# Antibody interface replacements against an Oscillibacter ferredoxin

The target was a ferredoxin from Oscillibacter, with this sequence: MRHTSLAAPFLWDGANFFQNRRNAMNATVNESCIGCGLCAGNCPEVFSMGDDGFAHGGEVPDGMLDAAQSARDECPVSAISIG

The starting Fv, with its heavy chain (HC) and light chain (LC) each numbered sequentially: VH: EVQLVQSGAEVKKPGASVKVSCKASGYSSRILYVYWVRQAPGQGLEWIGEIIAPLGIANFNEKFKSRATLTVDTSTSTAYLELSSLRSEDTAVYYCARDSASGYWGQGTLVTVSS VL: DIQMTQSPSSLSASVGDRVTITCKASQNIRYILAWFQQKPGKAPKGLIYSASSLQSGVPSRFSGSGSGTDFTLTISSLQPEDFATYYCQQYYLYSTTFGQGTKVEIK

Predicted structure:
Amino acid sequence: MRHTSLAAPFLWDGANFFQNRRNAMNATVNESCIGCGLCAGNCPEVFSMGDDGFAHGGEVPDGMLDAAQSARDECPVSAISIG
Amino acid sequence: EVQLVQSGAEVKKPGASVKVSCKASGYSSRILYVYWVRQAPGQGLEWIGEIIAPLGIANFNEKFKSRATLTVDTSTSTAYLELSSLRSEDTAVYYCARDSASGYWGQGTLVTVSS
Amino acid sequence: DIQMTQSPSSLSASVGDRVTITCKASQNIRYILAWFQQKPGKAPKGLIYSASSLQSGVPSRFSGSGSGTDFTLTISSLQPEDFATYYCQQYYLYSTTFGQGTKVEIK
């Protein structure tokens, strides 16, 4: 037994409650992208332009979901998904 | 690497039309979005309009809306600007550009309008 | 329409100088701003997009900053090949405009 133990149980119960940061939202840009660059200028924390001239998304940080969703909604060809 | 290659210089009389082509070639050559800019001698850059090929939508600077037509031929990867009712003040170098984020521009097409 | 105002319209500088060019938008454009370099007789060349993202192949002495309405292009140590005219551009899809340009000349 032991004890004290629980001085850091949180690491494993944390494993049980959300260590699956699993709540990370991700933005993706599909092949409908026309390369206009609007999303990278609306939400540069999430979207960037690649050397191919098209946008690419990434993980959406906490606090940036509204901005990423706005960039998605403003995409003229609806190429952005967030999930 | 993408290259945008434009048609050659044109000399036109007032009242005529000109059609400038802009052909995309290279690794990622499909044309989905192109905008057009002109530069009169000694002047800055003036936006003419843009075309969003998948949607079939063109938008124009109000100054050119009645005289400019933008089209894309996807089978040849070529964008076109046609400007009608030419005047001497239309003398300029005309550029196509793929997008501002990638920075790819055509080499320019000089259009000279003189009587 | 969104007006873009560059300053100064021209400047003289020496090799090695730090050069700063500003661009003001008449309304909030977030980060939807690009910077271009143009030498006489040549097409513009992209330097920066999304206000601060450096184009591939552009020397690191070029940097962009700002958001909203106020933007800055900085050349940290001017080189002989940097004497050119510089333009800012807002590139929102349904309306795009350029600043009037800033000519950088040798002192």
């Amino acid at each position: 037994m032991r004890h004290t133990s629980l001085a850091a149980p949180f690491l494993w119960d944390g494993a049980n409650f959300f260590q699956n940061r699993r709540n990370a939202m991700n933005a993706t840009v599909n092949e409908s992208c026309i390369g206009c660059g609007l999303c990278a200028g609306n939400c540069p924390e999430v979207f960037s332009m690649g050397d191919d001239g098209f946008a690419h998304g990434g993980e959406v940080p906490d606090g940036m979901l509204d901005a990423a969703q706005s960039a998605r909604d403003e995409c003229p060809v609806s190429a952005i998904s967030i999930g | 690497e993408v290259q945008l290659v434009q048609s050659g210089a044109e000399v036109k009389k007032p009242g005529a039309s000109v059609k400038v082509s802009c052909k995309a070639s290279g690794y990622s050559s499909r044309i989905l979005y192109v905008y057009w800019v002109r530069q009169a001698p000694g002047q800055g850059l003036e936006w003419i309009g843009e075309i969003i090929a998948p949607l079939g939508i063109a938008n124009f600077n109000e100054k050119f809306k009645s005289r400019a037509t933008l089209t894309v031929d996807t089978s040849t990867s070529t964008a076109y600007l046609e400007l009608s009712s030419l005047r001497s003040e239309d003398t300029a170098v005309y550029y196509c550009a793929r997008d501002s984020a990638s920075g790819y521009w055509g080499q320019g097409t000089l259009v000279t309008v003189s009587s | 329409d969104i007006q873009m105002t560059q300053s100064p319209s021209s400047l003289s500088a020496s090799v090695g100088d730090r050069v700063t060019i500003t661009c003001k938008a008449s309304q909030n454009i977030r980060y939807i701003l690009a910077w271009f370099q143009q030498k006489p007789g040549k097409a513009p060349k992209g330097l920066i997009y999304s206000a601060s993202s450096l184009q591939s192949g552009v020397p690191s002495r070029f940097s962009g900053s700002g958001s909203g309405t106020d933007f800055t292009l900085t050349i940290s140590s001017l080189q002989p090949e940097d004497f050119a005219t510089y333009y800012c551009q807002q590139y929102y899809l349904y309306s795009t405009t350029f600043g009037q340009g800033t000519k950088v000349e040798i002192k």

All structures here were computer models, and binding effects were predicted by scoring their interfaces rather than measured.

## CDR-L1 and the heavy-chain loops

The first candidate combined HC R30A with LC Y31N. HC R30, in CDR-H1, only grazed target E31. LC Y31, in CDR-L1, lay against target G41 and P44 and shared a backbone-to-backbone hydrogen bond with G41. Predicted binding was far weaker than for the starting design, which remained the incumbent, and no reliable pose emerged. Asparagine can make the same backbone bond, so the lost ring surface may have mattered, though the missing arginine could also have contributed.

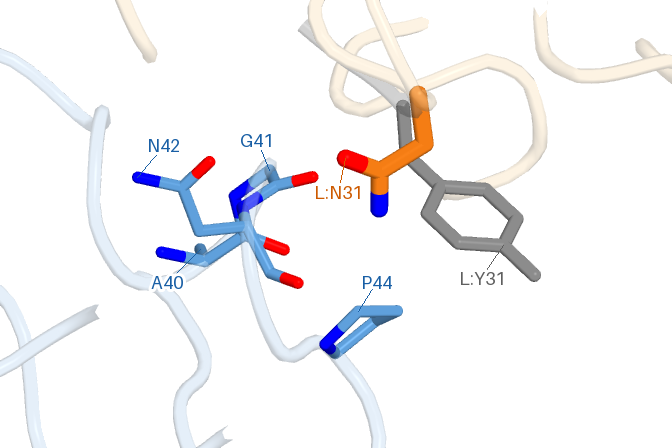
LC Y31N near target G41, N42 and P44, with the old side chain in gray, the new one in orange and target residues in blue. Each close-up shows one of several predicted models, with close polar atoms joined by dashes; the discussion ignores those that don't recur across predictions.

Next came HC I52F and HC S102T. The CDR-H2 isoleucine rested on I34 in a target loop, while the CDR-H3 serine had no lasting contact. The calculation strongly disfavored the pair and could not place the antibody with confidence. A rigid phenyl ring may have been too bulky for a spot that suited isoleucine.

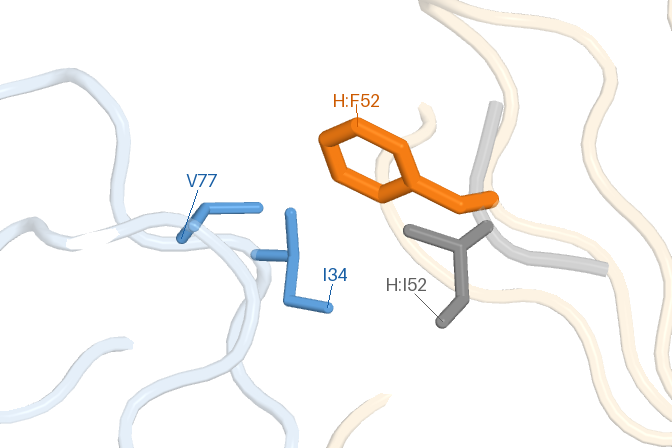
HC I52F beside target I34 and V77.

HC L32W was tried with HC S102M. The CDR-H1 leucine contacted target I34 and F54, and the serine was again unengaged. By the score this was a tie, so the incumbent stayed. Tryptophan only brushed I34 and lost F54, but methionine reached target G53, and LC S50 gained a hydrogen bond to the backbone of target G41. The gains and losses may have cancelled.

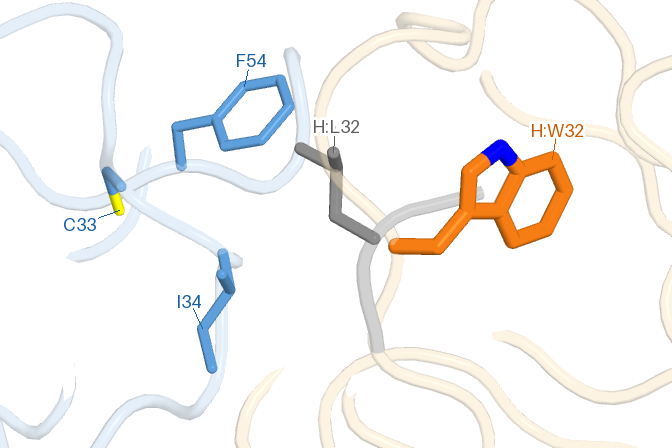
HC L32W with target C33, I34 and F54.

## The light chain along the target helix

HC P54A, LC R30Q and LC Y92F arrived together. The proline touched target I34, the arginine leaned on N42 in a target helix, and the CDR-L3 tyrosine skimmed target L38 and E74. This candidate underperformed badly in silico and yielded no trustworthy pose. Losing a positive charge near the acidic E74 was one plausible cause, and loosening CDR-H2 by removing its proline was another.

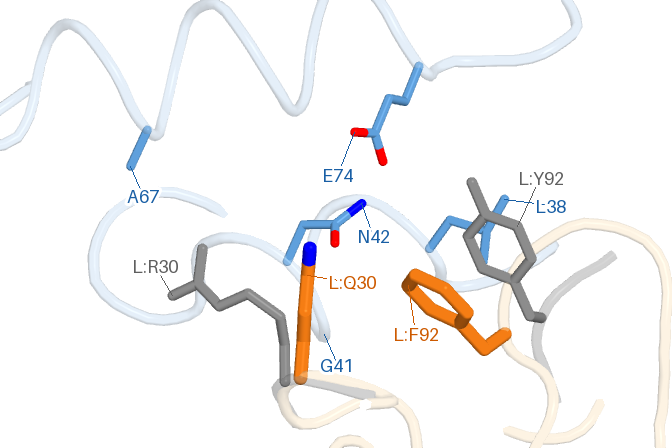
LC R30Q and LC Y92F near target L38, N42 and E74.

LC Y91S and LC Y92E replaced neighboring CDR-L3 tyrosines. LC Y91 lightly touched target C36, G37 and L38, and LC Y92 had its faint contact with L38 and E74. The result was far inferior by the score, with the binding mode unresolved. Such light contacts did not explain so large a drop. The rings may have supported the loop's shape, and glutamate may have been repelled by target E74.

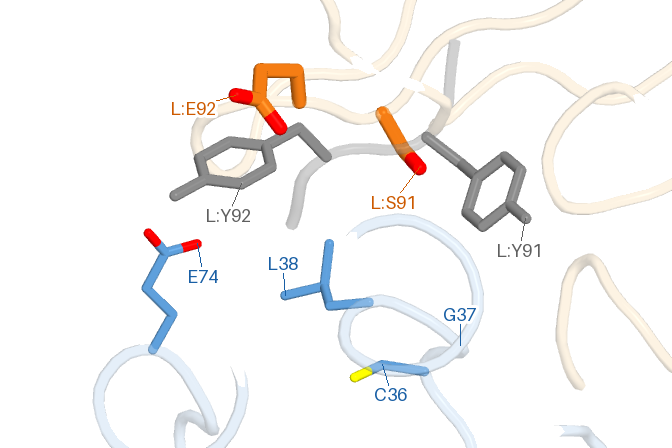
LC Y91S and LC Y92E near target C36, G37, L38 and E74.

Another candidate carried HC A101D, LC Y31F and LC S56Q. The CDR-H3 alanine sat against M49 on a target strand, the tyrosine covered target G41 and P44, and the serine had no stable partner. The set was predicted to destabilize the complex severely, and no dependable pose was found. Pressing a carboxylate against methionine was probably costly, although the loss of the tyrosine hydroxyl could not be cleared of blame.

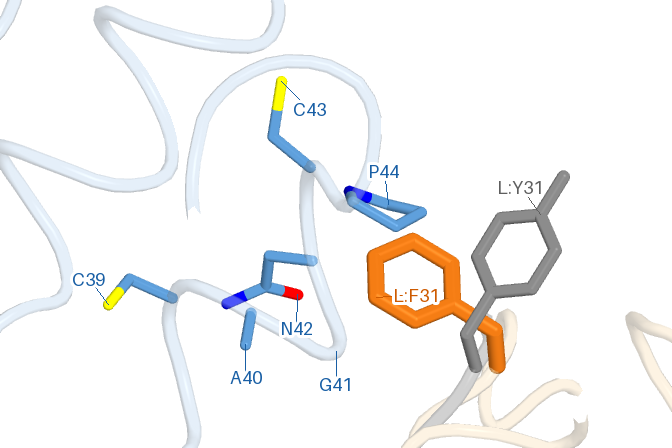
LC Y31F alongside target G41, N42 and P44.

LC Y31G, LC Y49F and LC L93Y each altered a contact residue. Besides LC Y31 on target G41 and P44, there was the framework residue LC Y49, which lay on target M49 and hydrogen-bonded to its backbone, and LC L93, which met target L38 and P76. Predicted binding fell sharply, leaving the pose uncertain. Glycine removed a whole side chain, phenylalanine lacked the hydroxyl likely responsible for the M49 bond, and tyrosine may have crowded the leucine's site.

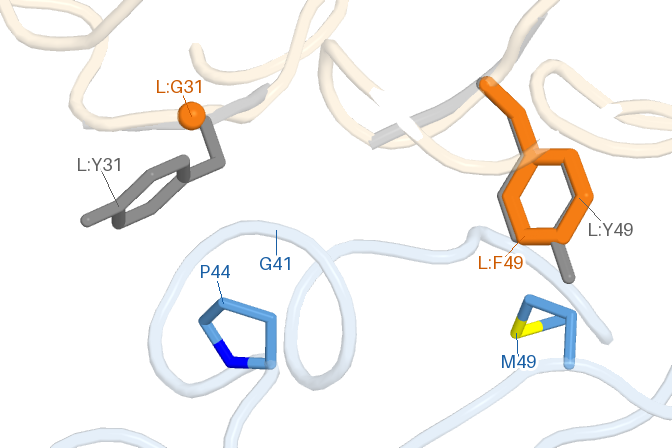
LC Y31G and LC Y49F with target G41, P44 and M49.

## The CDR3 edges, CDR-H1 and CDR-L2

HC Y104N and LC T96S changed residues in CDR-H3 and CDR-L3, neither of which held a consistent contact with the target. The calculation favored this candidate, and it became the incumbent. Neither new side chain engaged the target either, so the contacts left the gain unexplained. An indirect effect on loop shape was possible.

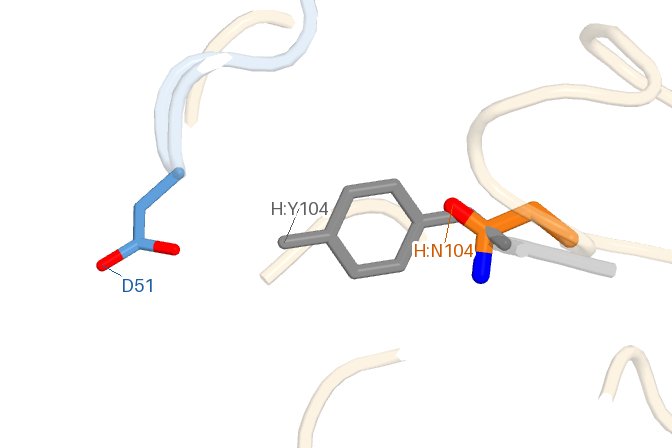
HC Y104N and target D51.

On that background, HC L32P was paired with LC S53K. The leucine contacted target I34 and F54, while the CDR-L2 serine had no regular partner. Predicted binding was stronger, and both replacements were carried forward. Proline kept the leucine's partners, lysine lay along target P44 and hydrogen-bonded to the backbones of P44 and F47, and LC Y91 settled against target G37. Lysine has the reach and the donor group to serve exposed carbonyls, and proline may have stiffened CDR-H1, but their shares could not be separated.

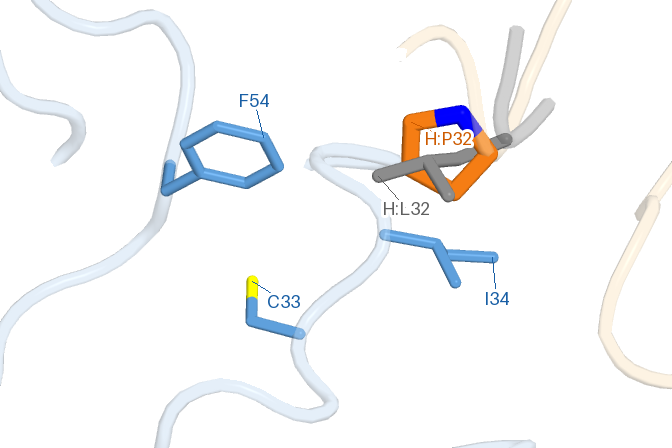
HC L32P with target C33, I34 and F54.

## CDR-H3 and CDR-L1

HC R98V, HC S100D and LC Y31D were then tested together. In the incumbent, the arginine hydrogen-bonded to the backbone of target D52, the serine grazed target G35 and C36, and the tyrosine still covered G41 and P44. The candidate was heavily disfavored by the calculation, which produced no convincing pose. Removing a positive charge and adding two negative ones probably suited this acidic surface poorly, quite apart from the lost ring.

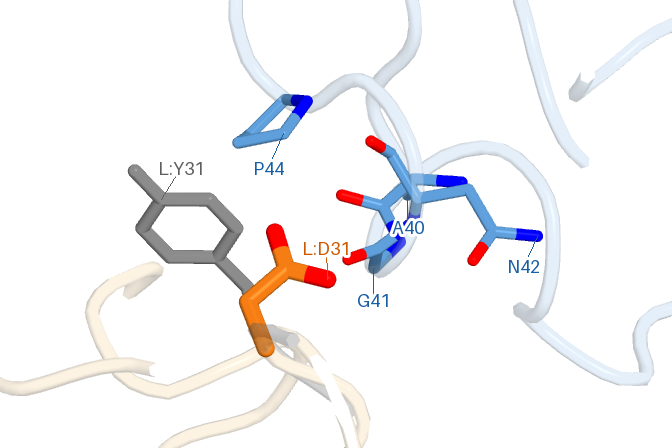
LC Y31D near target A40, G41, N42 and P44.

The next combination was LC R30H, LC Y31L and LC Y92F. By now LC R30 both touched and hydrogen-bonded to target N42, and it formed a salt bridge with target E74. LC Y31 held its usual place, and LC Y92 skimmed target L38 and N42. In silico, the candidate fell far short of the incumbent and had no well-defined pose. Histidine, shorter and mostly neutral, was unlikely to sustain the salt bridge, and leucine lacked the tyrosine's flat face.

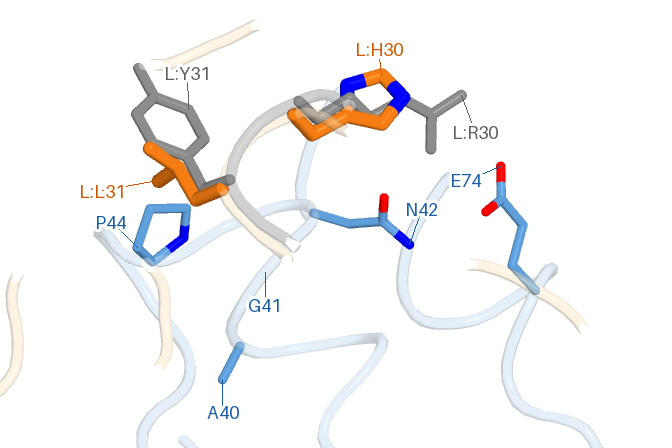
LC R30H and LC Y31L near target G41, N42, P44 and E74.

HC Y33W and LC R30K exchanged an aromatic residue resting on target I34 and C36 and the arginine that engaged target N42 and E74. Predicted binding was essentially unchanged, and neither was adopted. Lysine reproduced the arginine's interactions, salt bridge included, which suggested that a long, positive side chain was what this site needed. Tryptophan kept I34 and C36 and added target G35, and HC S100 gained a hydrogen bond to the C36 backbone. The extra contacts brought no net advantage.

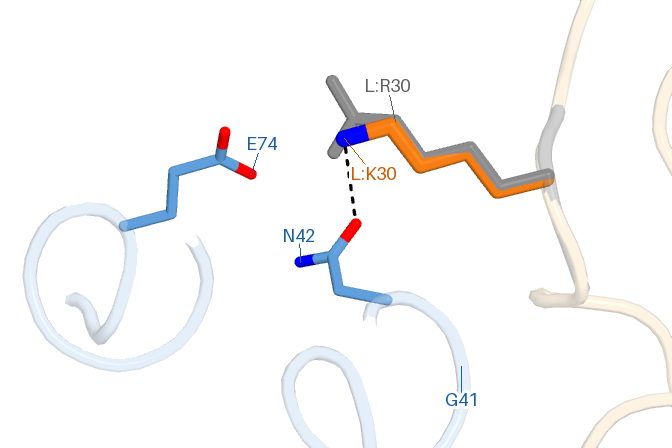
LC R30K with target G41, N42 and E74.

HC Y33I, HC S100L and LC Y49V put aliphatic side chains in place of the tyrosine on target I34 and C36, the serine near target G35 and C36, and the tyrosine bonded to target M49. These replacements were predicted to be strongly destabilizing, and the complex could not be modelled with confidence. Since tryptophan had been tolerated at HC 33, that site may need a broad ring. Valine at LC 49 also had no way to make a side-chain hydrogen bond.

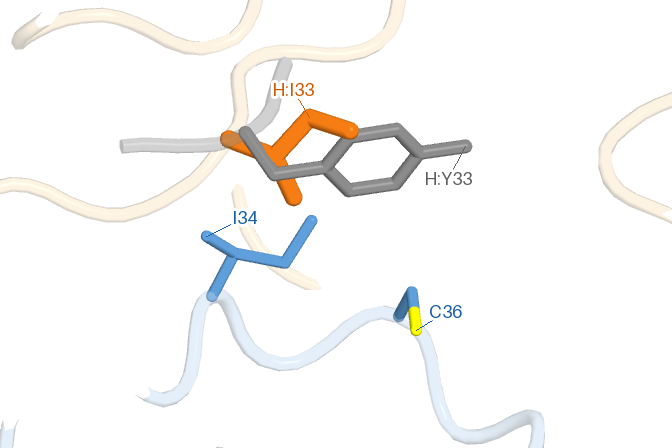
HC Y33I near target I34 and C36.

## The surface around target P44 and D51

LC I32L was combined with LC K53E. The isoleucine sat against target L38 and G41, and the lysine touched target P44 and bonded to the P44 and F47 backbones. The pair was inferior by the score and was dropped. Leucine kept the same partners, but glutamate disengaged, and contacts from HC P32 to target F54, LC Y91 to G37 and LC L93 to P76 disappeared. The charge reversal was the likelier cause, because a carboxylate cannot donate hydrogen bonds to carbonyls.

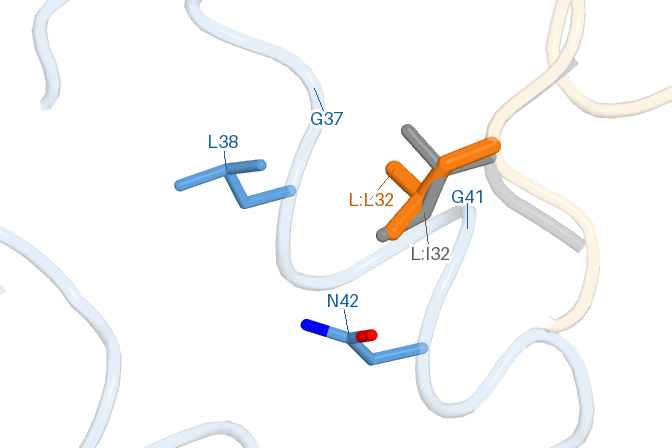
LC I32L with target G37, L38, G41 and N42.

Another candidate brought together HC D99G, LC Y94G and HC N104Y, which restored the original tyrosine. The aspartate lay against target G35, while HC N104 and LC Y94 had no persistent target contact. It outperformed the incumbent in silico and took its place. HC G99 only brushed G35, LC G94 stayed clear of the target, and HC Y104 now hydrogen-bonded to the backbone of target D51. The starting design had lacked that bond despite having the same tyrosine, so the glycines may have let the loops resettle. Shedding a negative charge may also have helped.

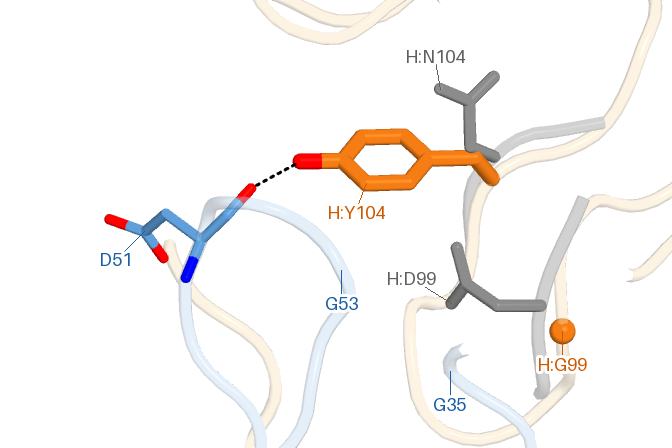
HC D99G and HC N104Y with target G35, D51 and G53.

LC Y31K and LC K53S changed the residues that met target P44. The tyrosine also lay on target G41 and shared its backbone bond, while the lysine bonded to the P44 backbone. Predicted binding was weaker, so the incumbent stood. LC K31 still touched G41 but lost both the bond and P44, and serine made no lasting contact. Elsewhere, HC Y27 picked up target D52 while HC Y33 lost C36. Leaving P44 uncovered by either residue probably accounted for some of the decline.

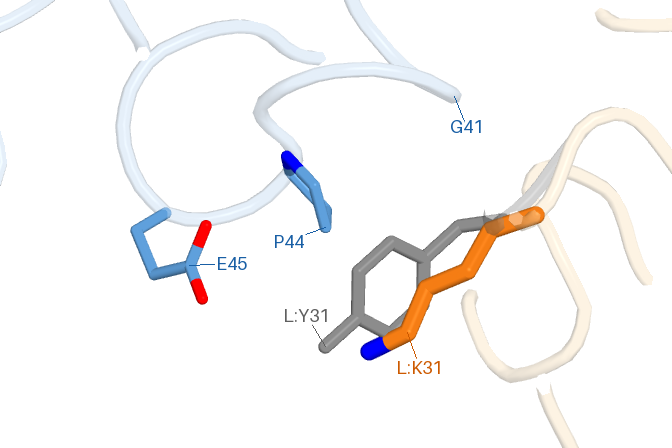
LC Y31K near target G41, P44 and E45.

## Target N42, M49 and F54

LC R30H returned, this time with LC Y49M. The arginine had engaged target N42 and E74, and the tyrosine had both touched target M49 and bonded to its backbone. The candidate was much inferior by the score. Histidine merely grazed G41 and N42, with no salt bridge, and methionine kept the M49 contact without the hydrogen bond. LC S50 also lost its bond to target G41, and LC K53 let go of P44. The arginine and tyrosine may therefore have helped hold their neighbors in position.

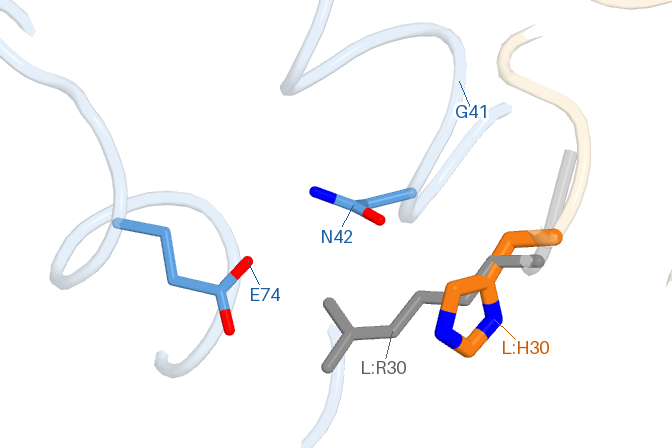
LC R30H with target G41, N42 and E74.

HC R30F and LC R30T replaced an arginine on each chain. In this incumbent, HC R30 bonded to the backbone of target C33 and lay against F54, while LC R30 held N42 and E74. The calculation disfavored the pair by a wide margin and gave no credible pose. Phenylalanine could not supply the side-chain hydrogen bond, and threonine was uncharged and probably too short to reach E74.

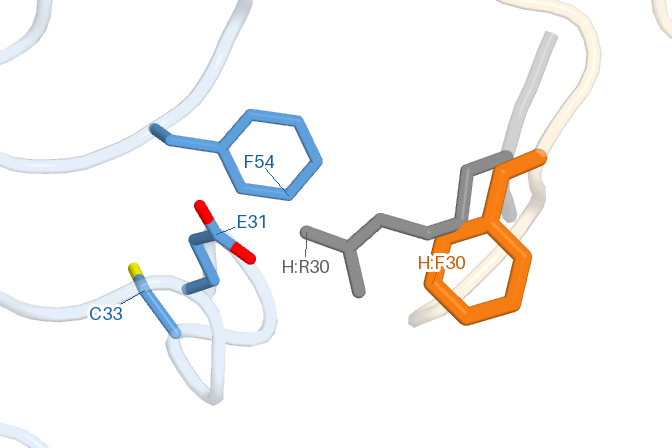
HC R30F near target E31, C33 and F54.

## The complex as a whole

The best design was the incumbent established by HC D99G, HC N104Y and LC Y94G. It differed from the start by HC L32P, HC D99G, LC S53K, LC Y94G and LC T96S. Its predicted binding was far stronger than the starting design's, and its interface was modelled with confidence.

Its sequence was: VH: EVQLVQSGAEVKKPGASVKVSCKASGYSSRIPYVYWVRQAPGQGLEWIGEIIAPLGIANFNEKFKSRATLTVDTSTSTAYLELSSLRSEDTAVYYCARGSASGYWGQGTLVTVSS VL: DIQMTQSPSSLSASVGDRVTITCKASQNIRYILAWFQQKPGKAPKGLIYSASKLQSGVPSRFSGSGSGTDFTLTISSLQPEDFATYYCQQYYLGSSTFGQGTKVEIK

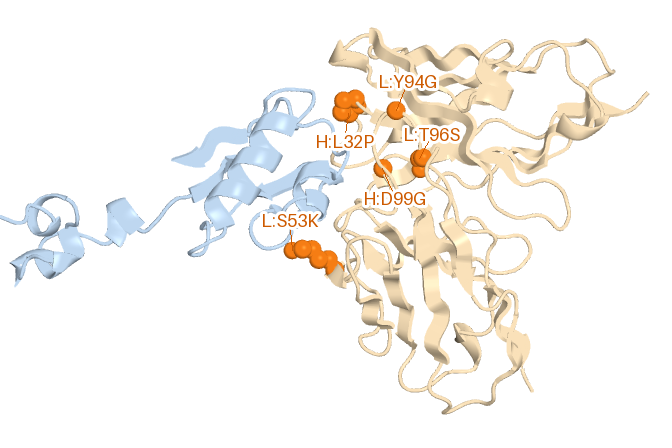
The whole final complex, with the target in pale blue, the binder in pale orange and side chains that differ from the start as orange spheres.

## What the target wants from a binder

Every candidate carried several replacements, so these preferences are inferences. On the heavy chain, the predictions favored nonpolar cover over target I34, C36 and F54, supplied by proline at HC 32, tyrosine or tryptophan at HC 33, and HC I52 and HC P54. HC L55 extended that cover to target P76 and V77, and the small HC A101 met M49.

On the light chain, they favored a long cation at LC 30, either arginine or lysine, for target N42 and E74. They also favored tyrosine at LC 31 over target G41 and P44, and tyrosine at LC 49 against M49. Aliphatic residues at LC 32 and LC 93 covered target L38.

Much of the polar recognition involved the target's backbone. The favored design offered hydrogen-bonding side chains at HC R30, HC R98, HC Y104, LC Y49, LC S50 and LC K53, which bonded to target C33, D52, D51, M49, A40/G41 and P44, respectively.

The predictions argued against adding acidic residues at this interface, putting short or neutral residues at LC 30, and replacing LC Y31 or LC Y49, even with phenylalanine. Every candidate that did any of these had weaker predicted binding.